Interviewer: The target is a cupin type-2 domain-containing protein from Caproiciproducens faecalis, or possibly one domain of it: MEKIYKKMAQENWKDVVVNDRRVGVKIKNFEAEKANLRLQEIEYTGRDSKAHQHIHEQIVITIRGTMDMTIEDRVYHLEPGDFIAIPPDAMHYTRVTDPNGVNNLLIFIPKQDERY

The starting design is a 66-residue minibinder: QEFEFTDEFIEALKRFLRRRRRRQRRYLRSKGGDSSEYFVFGRNFSDEEFEEFLDELEEILKLFRE

A model of the two together, with the target as the first chain:
């Protein structure tokens, strides 16, 4: 078994850029054997993120802060220690509700390629 | 208010994922469907691969304890 994920503390944070603009999201990606993992930090903006969907099932684990996640037509409130599954192809978007931002661990299955 | 990946949390997450996989496999056996709802844990992993994934996940979460 590869130990590559034990180096994730050495990775640099990367800003997420959409249409040449930062969107208040920083990530670190980690490749494991069976899935891709992502640490995510989202700043408070007072606005909903852009809705999107993808083929990968995504598990979201909230580590710090709070946020609301809308999946299809339902809203879920996430606090530290909460986790939720976003089914493949489900439309979803988020809204940070903690003025200090939120940190999440994301798990993508099957492994997410570089396009996402 | 910092969250820690306690043994209790990790077991709860593993239990959730096992339950989700069982539901997906049951659905797939009943209709052999190709809908996006069911292809994740029930389709992409053998029993051995899924347990290896859970072991890997546990190892990773323990790294966040520090």
């Amino acid at each position: 078994m590869e130990k590559i994920y034990k180096k994730m503390a050495q990775e640099n944070w990367k800003d997420v850029v959409v249409n040449d603009r930062r969107v208040g999201v920083k990530i670190k990606n980690f490749e494991a054997e069976k899935a891709n993992l992502r640490l995510q930090e989202i700043e408070y903006t007072g606005r909903d993120s852009k809705a999107h969907q993808h083929i990968h099932e995504q598990i979201v684990i909230t580590i710090r802060g709070t946020m609301d996640m809308t999946i299809e037509d339902r809203v879920y409130h996430l606090e530290p220690g909460d986790f939720i599954a976003i089914p493949p192809d489900a439309m979803h978007y988020t809204r940070v509700t903690d003025p200090n931002g939120v940190n999440n661990l994301l798990i993508f299955i099957p492994k997410q390629d570089e396009r996402y | 208010q910092e969250f820690e990946f306690t043994d209790e949390f990790i077991e709860a997450l593993k239990r959730f994922l096992r339950r989700r996989r069982r539901r997906q496999r049951r659905y797939l056996r009943s209709k052999g469907g190709d809908s996006s709802e069911y292809f994740v844990f029930g389709r992409n992993f053998s029993d051995e691969e899924f347990e290896e994934f859970l072991d890997e996940l546990e190892e990773i979460l323990k790294l966040f304890r520090e």

What does the site look like?

Designer: It is a largely hydrophobic strand surface, including the target's I59, I61, I63, F83 and I107, bordered by E33, K34 and E57. The binder covers it with two helices, the loop between them and its N-terminal tail. Every structure and binding outcome here is a computed prediction, with nothing measured. Each mutant is compared with the incumbent, the best design so far.

Interviewer: What happens with F3L, A12E and V40F together?

Designer: The predicted effect is positive, and this becomes the incumbent. In the tail, L3 adds a backbone hydrogen bond to the target's I63. On helix 1, E12 rests against the target's F83, which alanine hardly reached. In the loop, F40 adds contact with the target's P110 and a backbone hydrogen bond to E57. A few contacts disappear elsewhere, and no single substitution can take the credit.

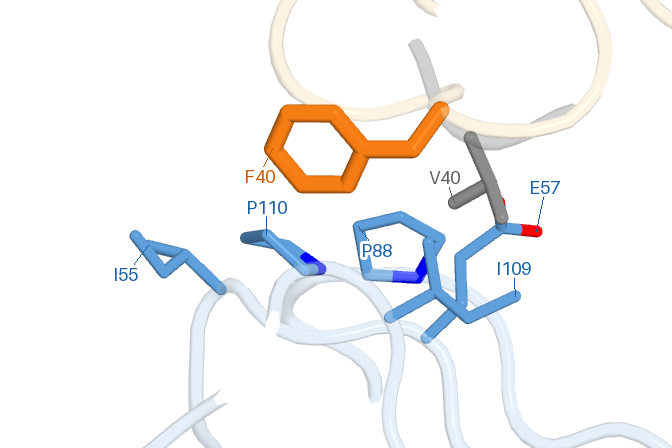
V40F near the target's E57, I109 and P110, with the old side chain gray, the new one orange and target residues blue. In every panel, a dashed line is a polar contact in that particular model; the description keeps to bonds found in a majority of the models.

Interviewer: And L13F, on helix 1?

Designer: Predicted affinity increases, so F13 is carried forward. Leucine met only the target's F83, whereas phenylalanine also reaches I59, I61 and I107. The larger ring probably fills a hydrophobic hollow that leucine left partly empty.

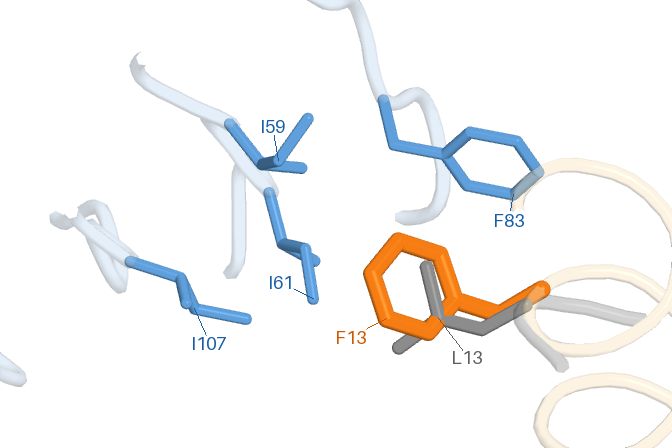
L13F beside the target's I59, I61, F83 and I107.

Interviewer: How about L3F, F13L and F40L?

Designer: That mutant ranks far lower. Position 13 falls back to touching only the target's F83, and F3 lacks the backbone bond to I63, although L40 adds contacts with the target's H56 and E57. Leucine already looked weaker at 13, so it likely explains part of the drop.

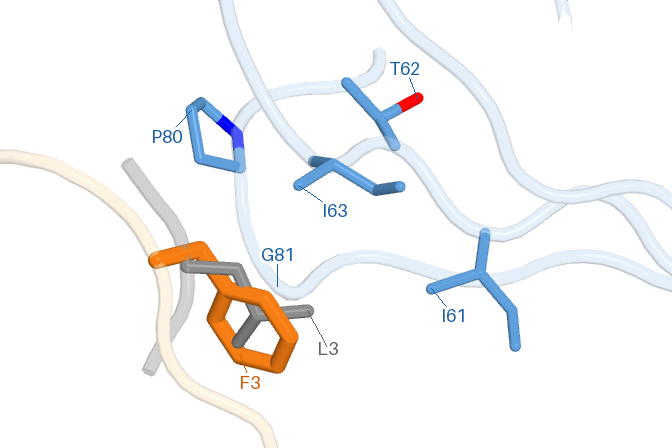
L3F beside the target's I63, P80 and G81.

Interviewer: What does F9W do in helix 1?

Designer: The predicted effect is neutral, and the incumbent stays. Tryptophan keeps phenylalanine's contacts with the target's I61, G81 and F83, and its ring NH can donate a hydrogen bond, here to the G81 backbone. Small packing losses elsewhere may offset that.

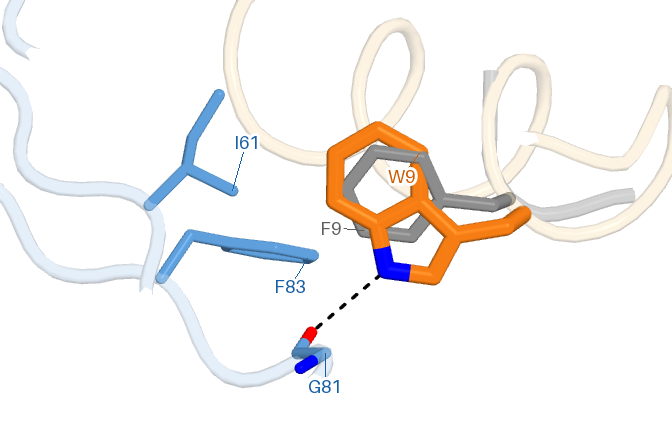
F9W beside the target's I61, G81 and F83.

Interviewer: What about E2R in the tail, with E56K and E59Q on helix 2?

Designer: They bring a large predicted loss. K56 replaces a like-charge pairing with the target's E33 by a salt bridge, but gives up packing on A32 and a hydrogen bond to the E33 backbone. R2 puts positive charge beside the target's R64, and Q59 settles against its M1. The binder's F53 also loses contacts. The cause can't be singled out, but a new salt bridge evidently guarantees nothing.

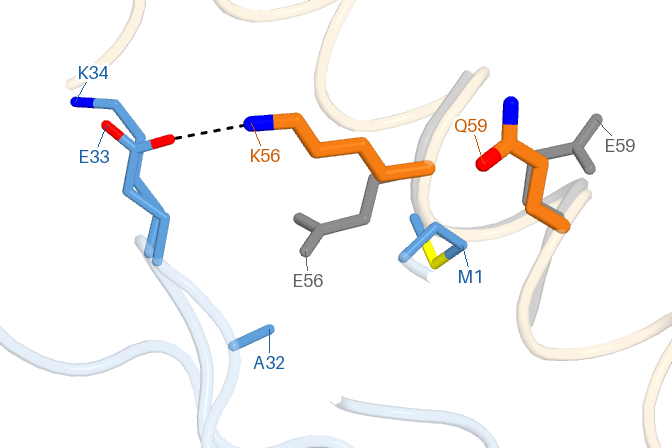
E56K and E59Q near the target's M1, A32, E33 and K34.

Interviewer: Suppose L3F and F13L come with F40V?

Designer: The mutant underperforms badly in silico. L13 again loses the target's I59, I61 and I107, and V40 touches I109 but not P110. This time F3 keeps the backbone bond to the target's I63, so that bond neither requires leucine nor suffices to rescue the design.

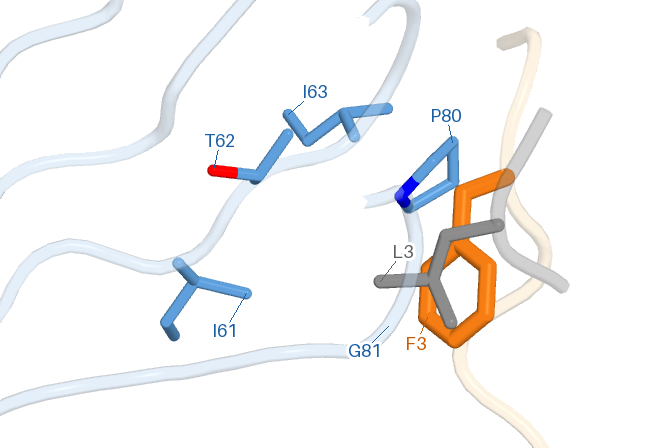
L3F next to the target's T62, I63, P80 and G81.

Interviewer: What comes of Q24F, Y38W and F64H?

Designer: Predicted affinity decreases sharply, and no reliable bound arrangement emerges, so I can describe only the old contacts. Q24 on helix 1 hydrogen-bonds to the target's E57, the loop's Y38 lies against its I55 and P88, and F64 on helix 2 sits among its M8, L39 and L105. Removing a hydrogen-bonding group, enlarging a ring or making a hydrophobic anchor polar could each hurt.

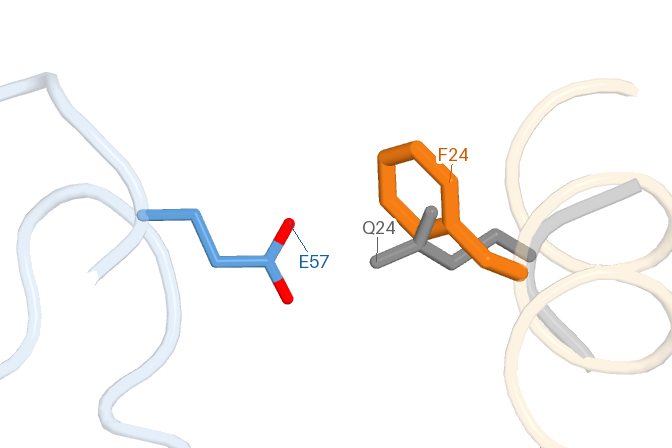
Q24F near the target's E57, with the mutant laid onto the earlier design's pose.

Interviewer: And E2P, E56M and F64W?

Designer: The predicted effect is strongly negative. P2 only grazes the target's I63, where glutamate packed. M56 reaches the target's M1 and I4 but loses the E33 backbone bond. W64 keeps phenylalanine's partners, while the binder's F53 and I60 lose contacts. Helix 2 may sit less well, though the three effects can't be separated.

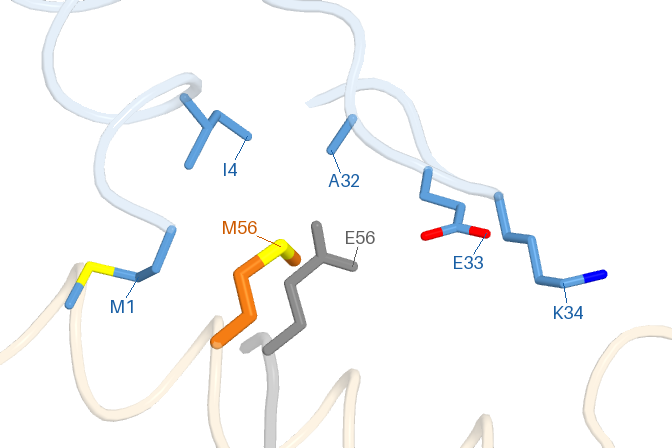
E56M near the target's M1, I4, A32 and E33.

Interviewer: What does Q1S do alone?

Designer: It ranks about level and isn't kept. Either residue, at the tip of the tail, merely brushes the target around R64 and P80, so there seems little to gain or lose.

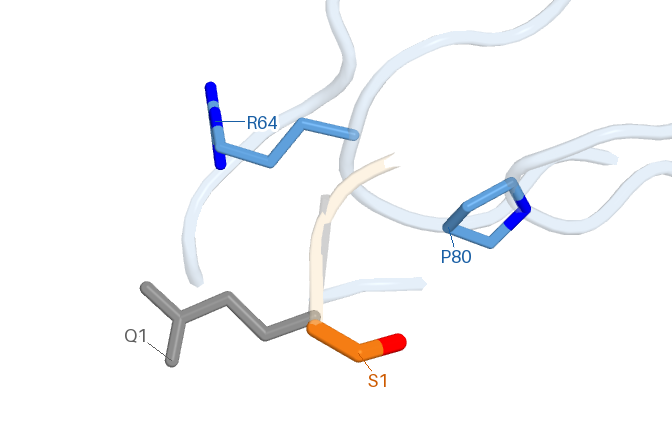
Q1S near the target's R64 and P80.

Interviewer: How does Y27E, on helix 1, fare?

Designer: Predicted affinity is essentially unchanged, and the incumbent stands. Neither tyrosine nor glutamate makes lasting contact with the target, which probably explains why such different chemistry is tolerated.

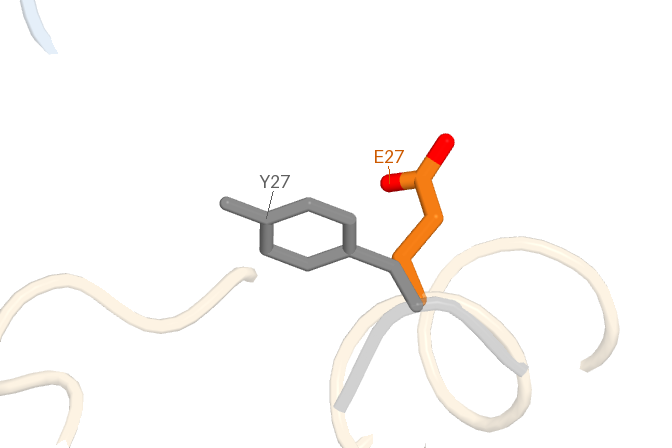
Y27E, with no target residue close enough to be drawn.

Interviewer: What about Q1K?

Designer: There is no clear predicted gain or loss, so it isn't adopted. Lysine, like glutamine, only skims the target near R64, perhaps too loosely for its charge to matter.

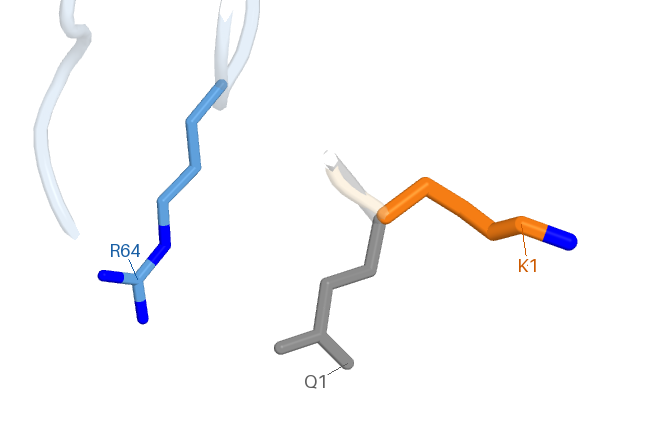
Q1K near the target's R64.

Interviewer: What if helix 1 takes F9H, F13W and F16W?

Designer: The mutant ranks much lower, and its pose shifts. H9 loses the target's I61 and F83, and W13 loses I59 and I107, while W16 picks up I59. The binder's L3 also loses its backbone bond to the target's I63. Two bulkier rings and a more polar one may spoil the fit on this hydrophobic surface.

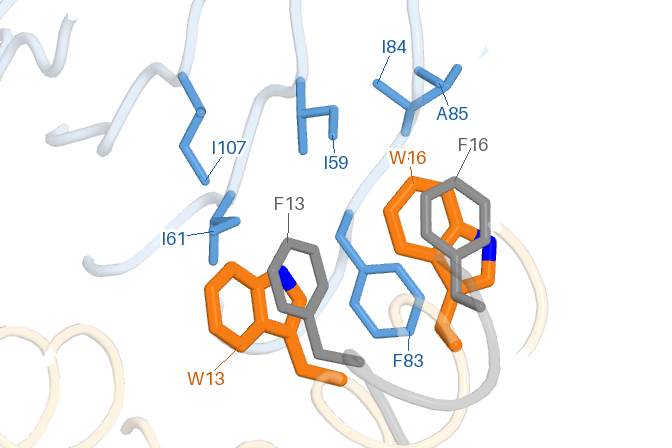
F13W and F16W near the target's I59, I61, F83, A85 and I107.

Interviewer: And Q1S, F9W and R21Y together?

Designer: This mutant outperforms the incumbent in silico and replaces it. W9 again hydrogen-bonds to the target's G81 backbone, S1 remains marginal, and position 21 on helix 1 has no stable target contact as arginine or tyrosine. Q1S and F9W were each neutral alone, so R21Y or the combination may be responsible. The contacts don't explain the gain.

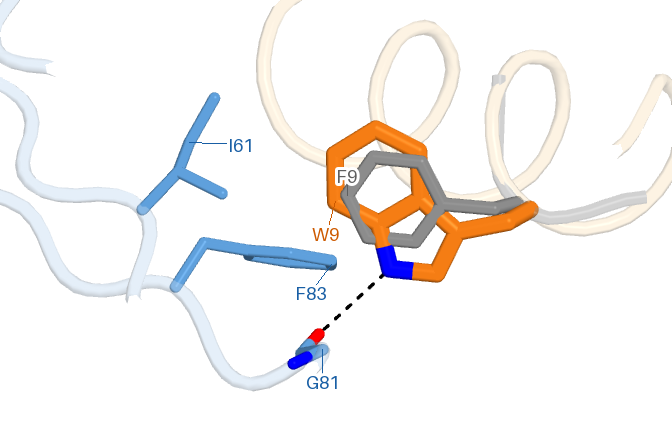
F9W among the target's I61, G81 and F83.

Interviewer: What follows from F41W in the loop, with E52L and F53L on helix 2?

Designer: A predicted loss. W41 still hydrogen-bonds to the target's E57 but loses I59. L52 gains packing on the target's K34, while L53 keeps K34 and loses A35 and I107. The binder's Y38 also lets go of the target's D89. Reduced hydrophobic coverage is a plausible cause, though no substitution is isolated.

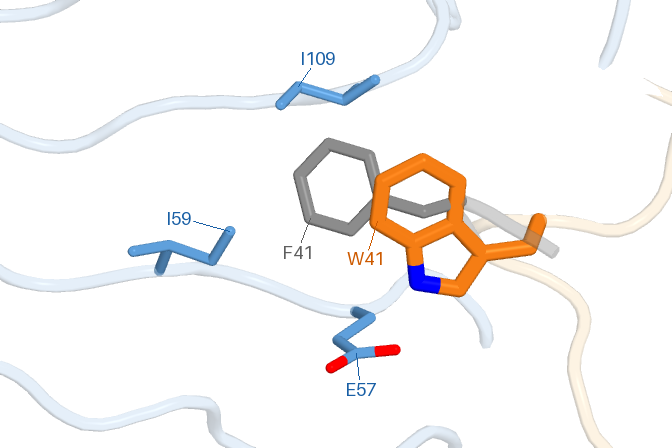
F41W beside the target's E57, I59 and I109.

Interviewer: How does I60W do on helix 2?

Designer: It performs about equally in silico, so isoleucine stays. Isoleucine touches the target's I4 and L37; tryptophan gives up I4 but adds M8, F30, L39 and L105. The binder's F41 and E56 shed some packing, which may cancel the benefit. More contacts need not mean higher predicted affinity.

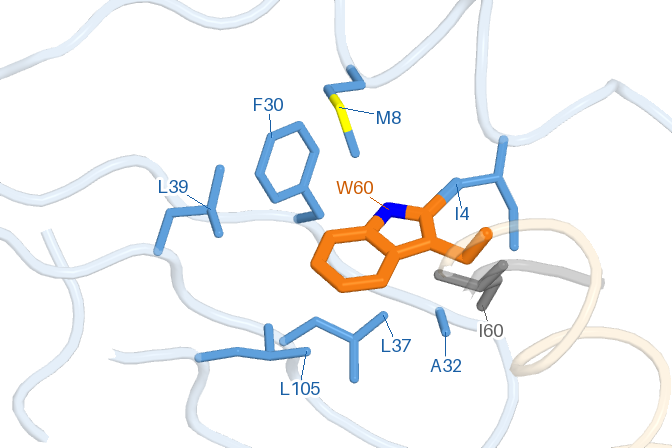
I60W among the target's I4, M8, F30, L37, L39 and L105.

Interviewer: And E2M?

Designer: The predicted effect is negligible, and the incumbent remains. Methionine lies against the target's I63 just as glutamate does, suggesting that this contact doesn't need a charge.

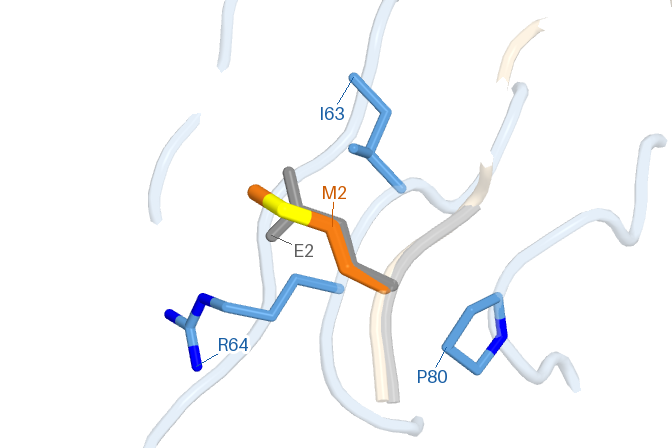
E2M near the target's I63, R64 and P80.

Interviewer: Which design comes out best overall?

Designer: The one carrying Q1S, F3L, F9W, A12E, L13F, R21Y and V40F. It ranks far higher than the start, with a confidently predicted interface: SELEFTDEWIEEFKRFLRRRYRRQRRYLRSKGGDSSEYFFFGRNFSDEEFEEFLDELEEILKLFRE

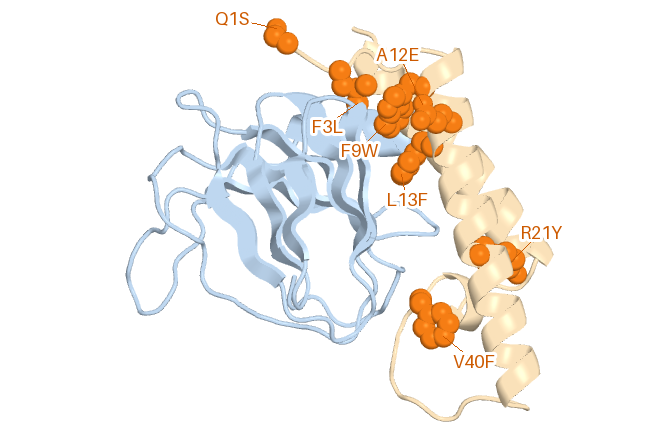
The final complex, with the target pale blue, the binder pale orange and side chains that differ from the start as orange spheres.

Interviewer: So what does this target want from a binder?

Designer: The predictions favor hydrophobic coverage with side chains that fit. The clearest case is phenylalanine at binder position 13, spanning the target's I59, I61, F83 and I107, flanked by phenylalanine or tryptophan at 9 and phenylalanine at 16. In the tail, L3 pairs its backbone with the target's I63. The binder's aromatic loop, Y38 to F41, covers the target's I55, E57, P88 and I109, while the binder's R20 and Q24 give E57 polar partners. On helix 2, F53, L57, I60 and F64 supply hydrophobic packing, and E56 bonds to the target's E33 backbone. Many of these preferences rest on contacts or grouped substitutions, so they are less certain.

Binder positions 1 and 27 look tolerant, and position 2 accepts methionine. The predictions argue against leucine at 13 and against combinations that put histidine at 9 or 64, enlarge both 13 and 16, shrink 53 or replace E56.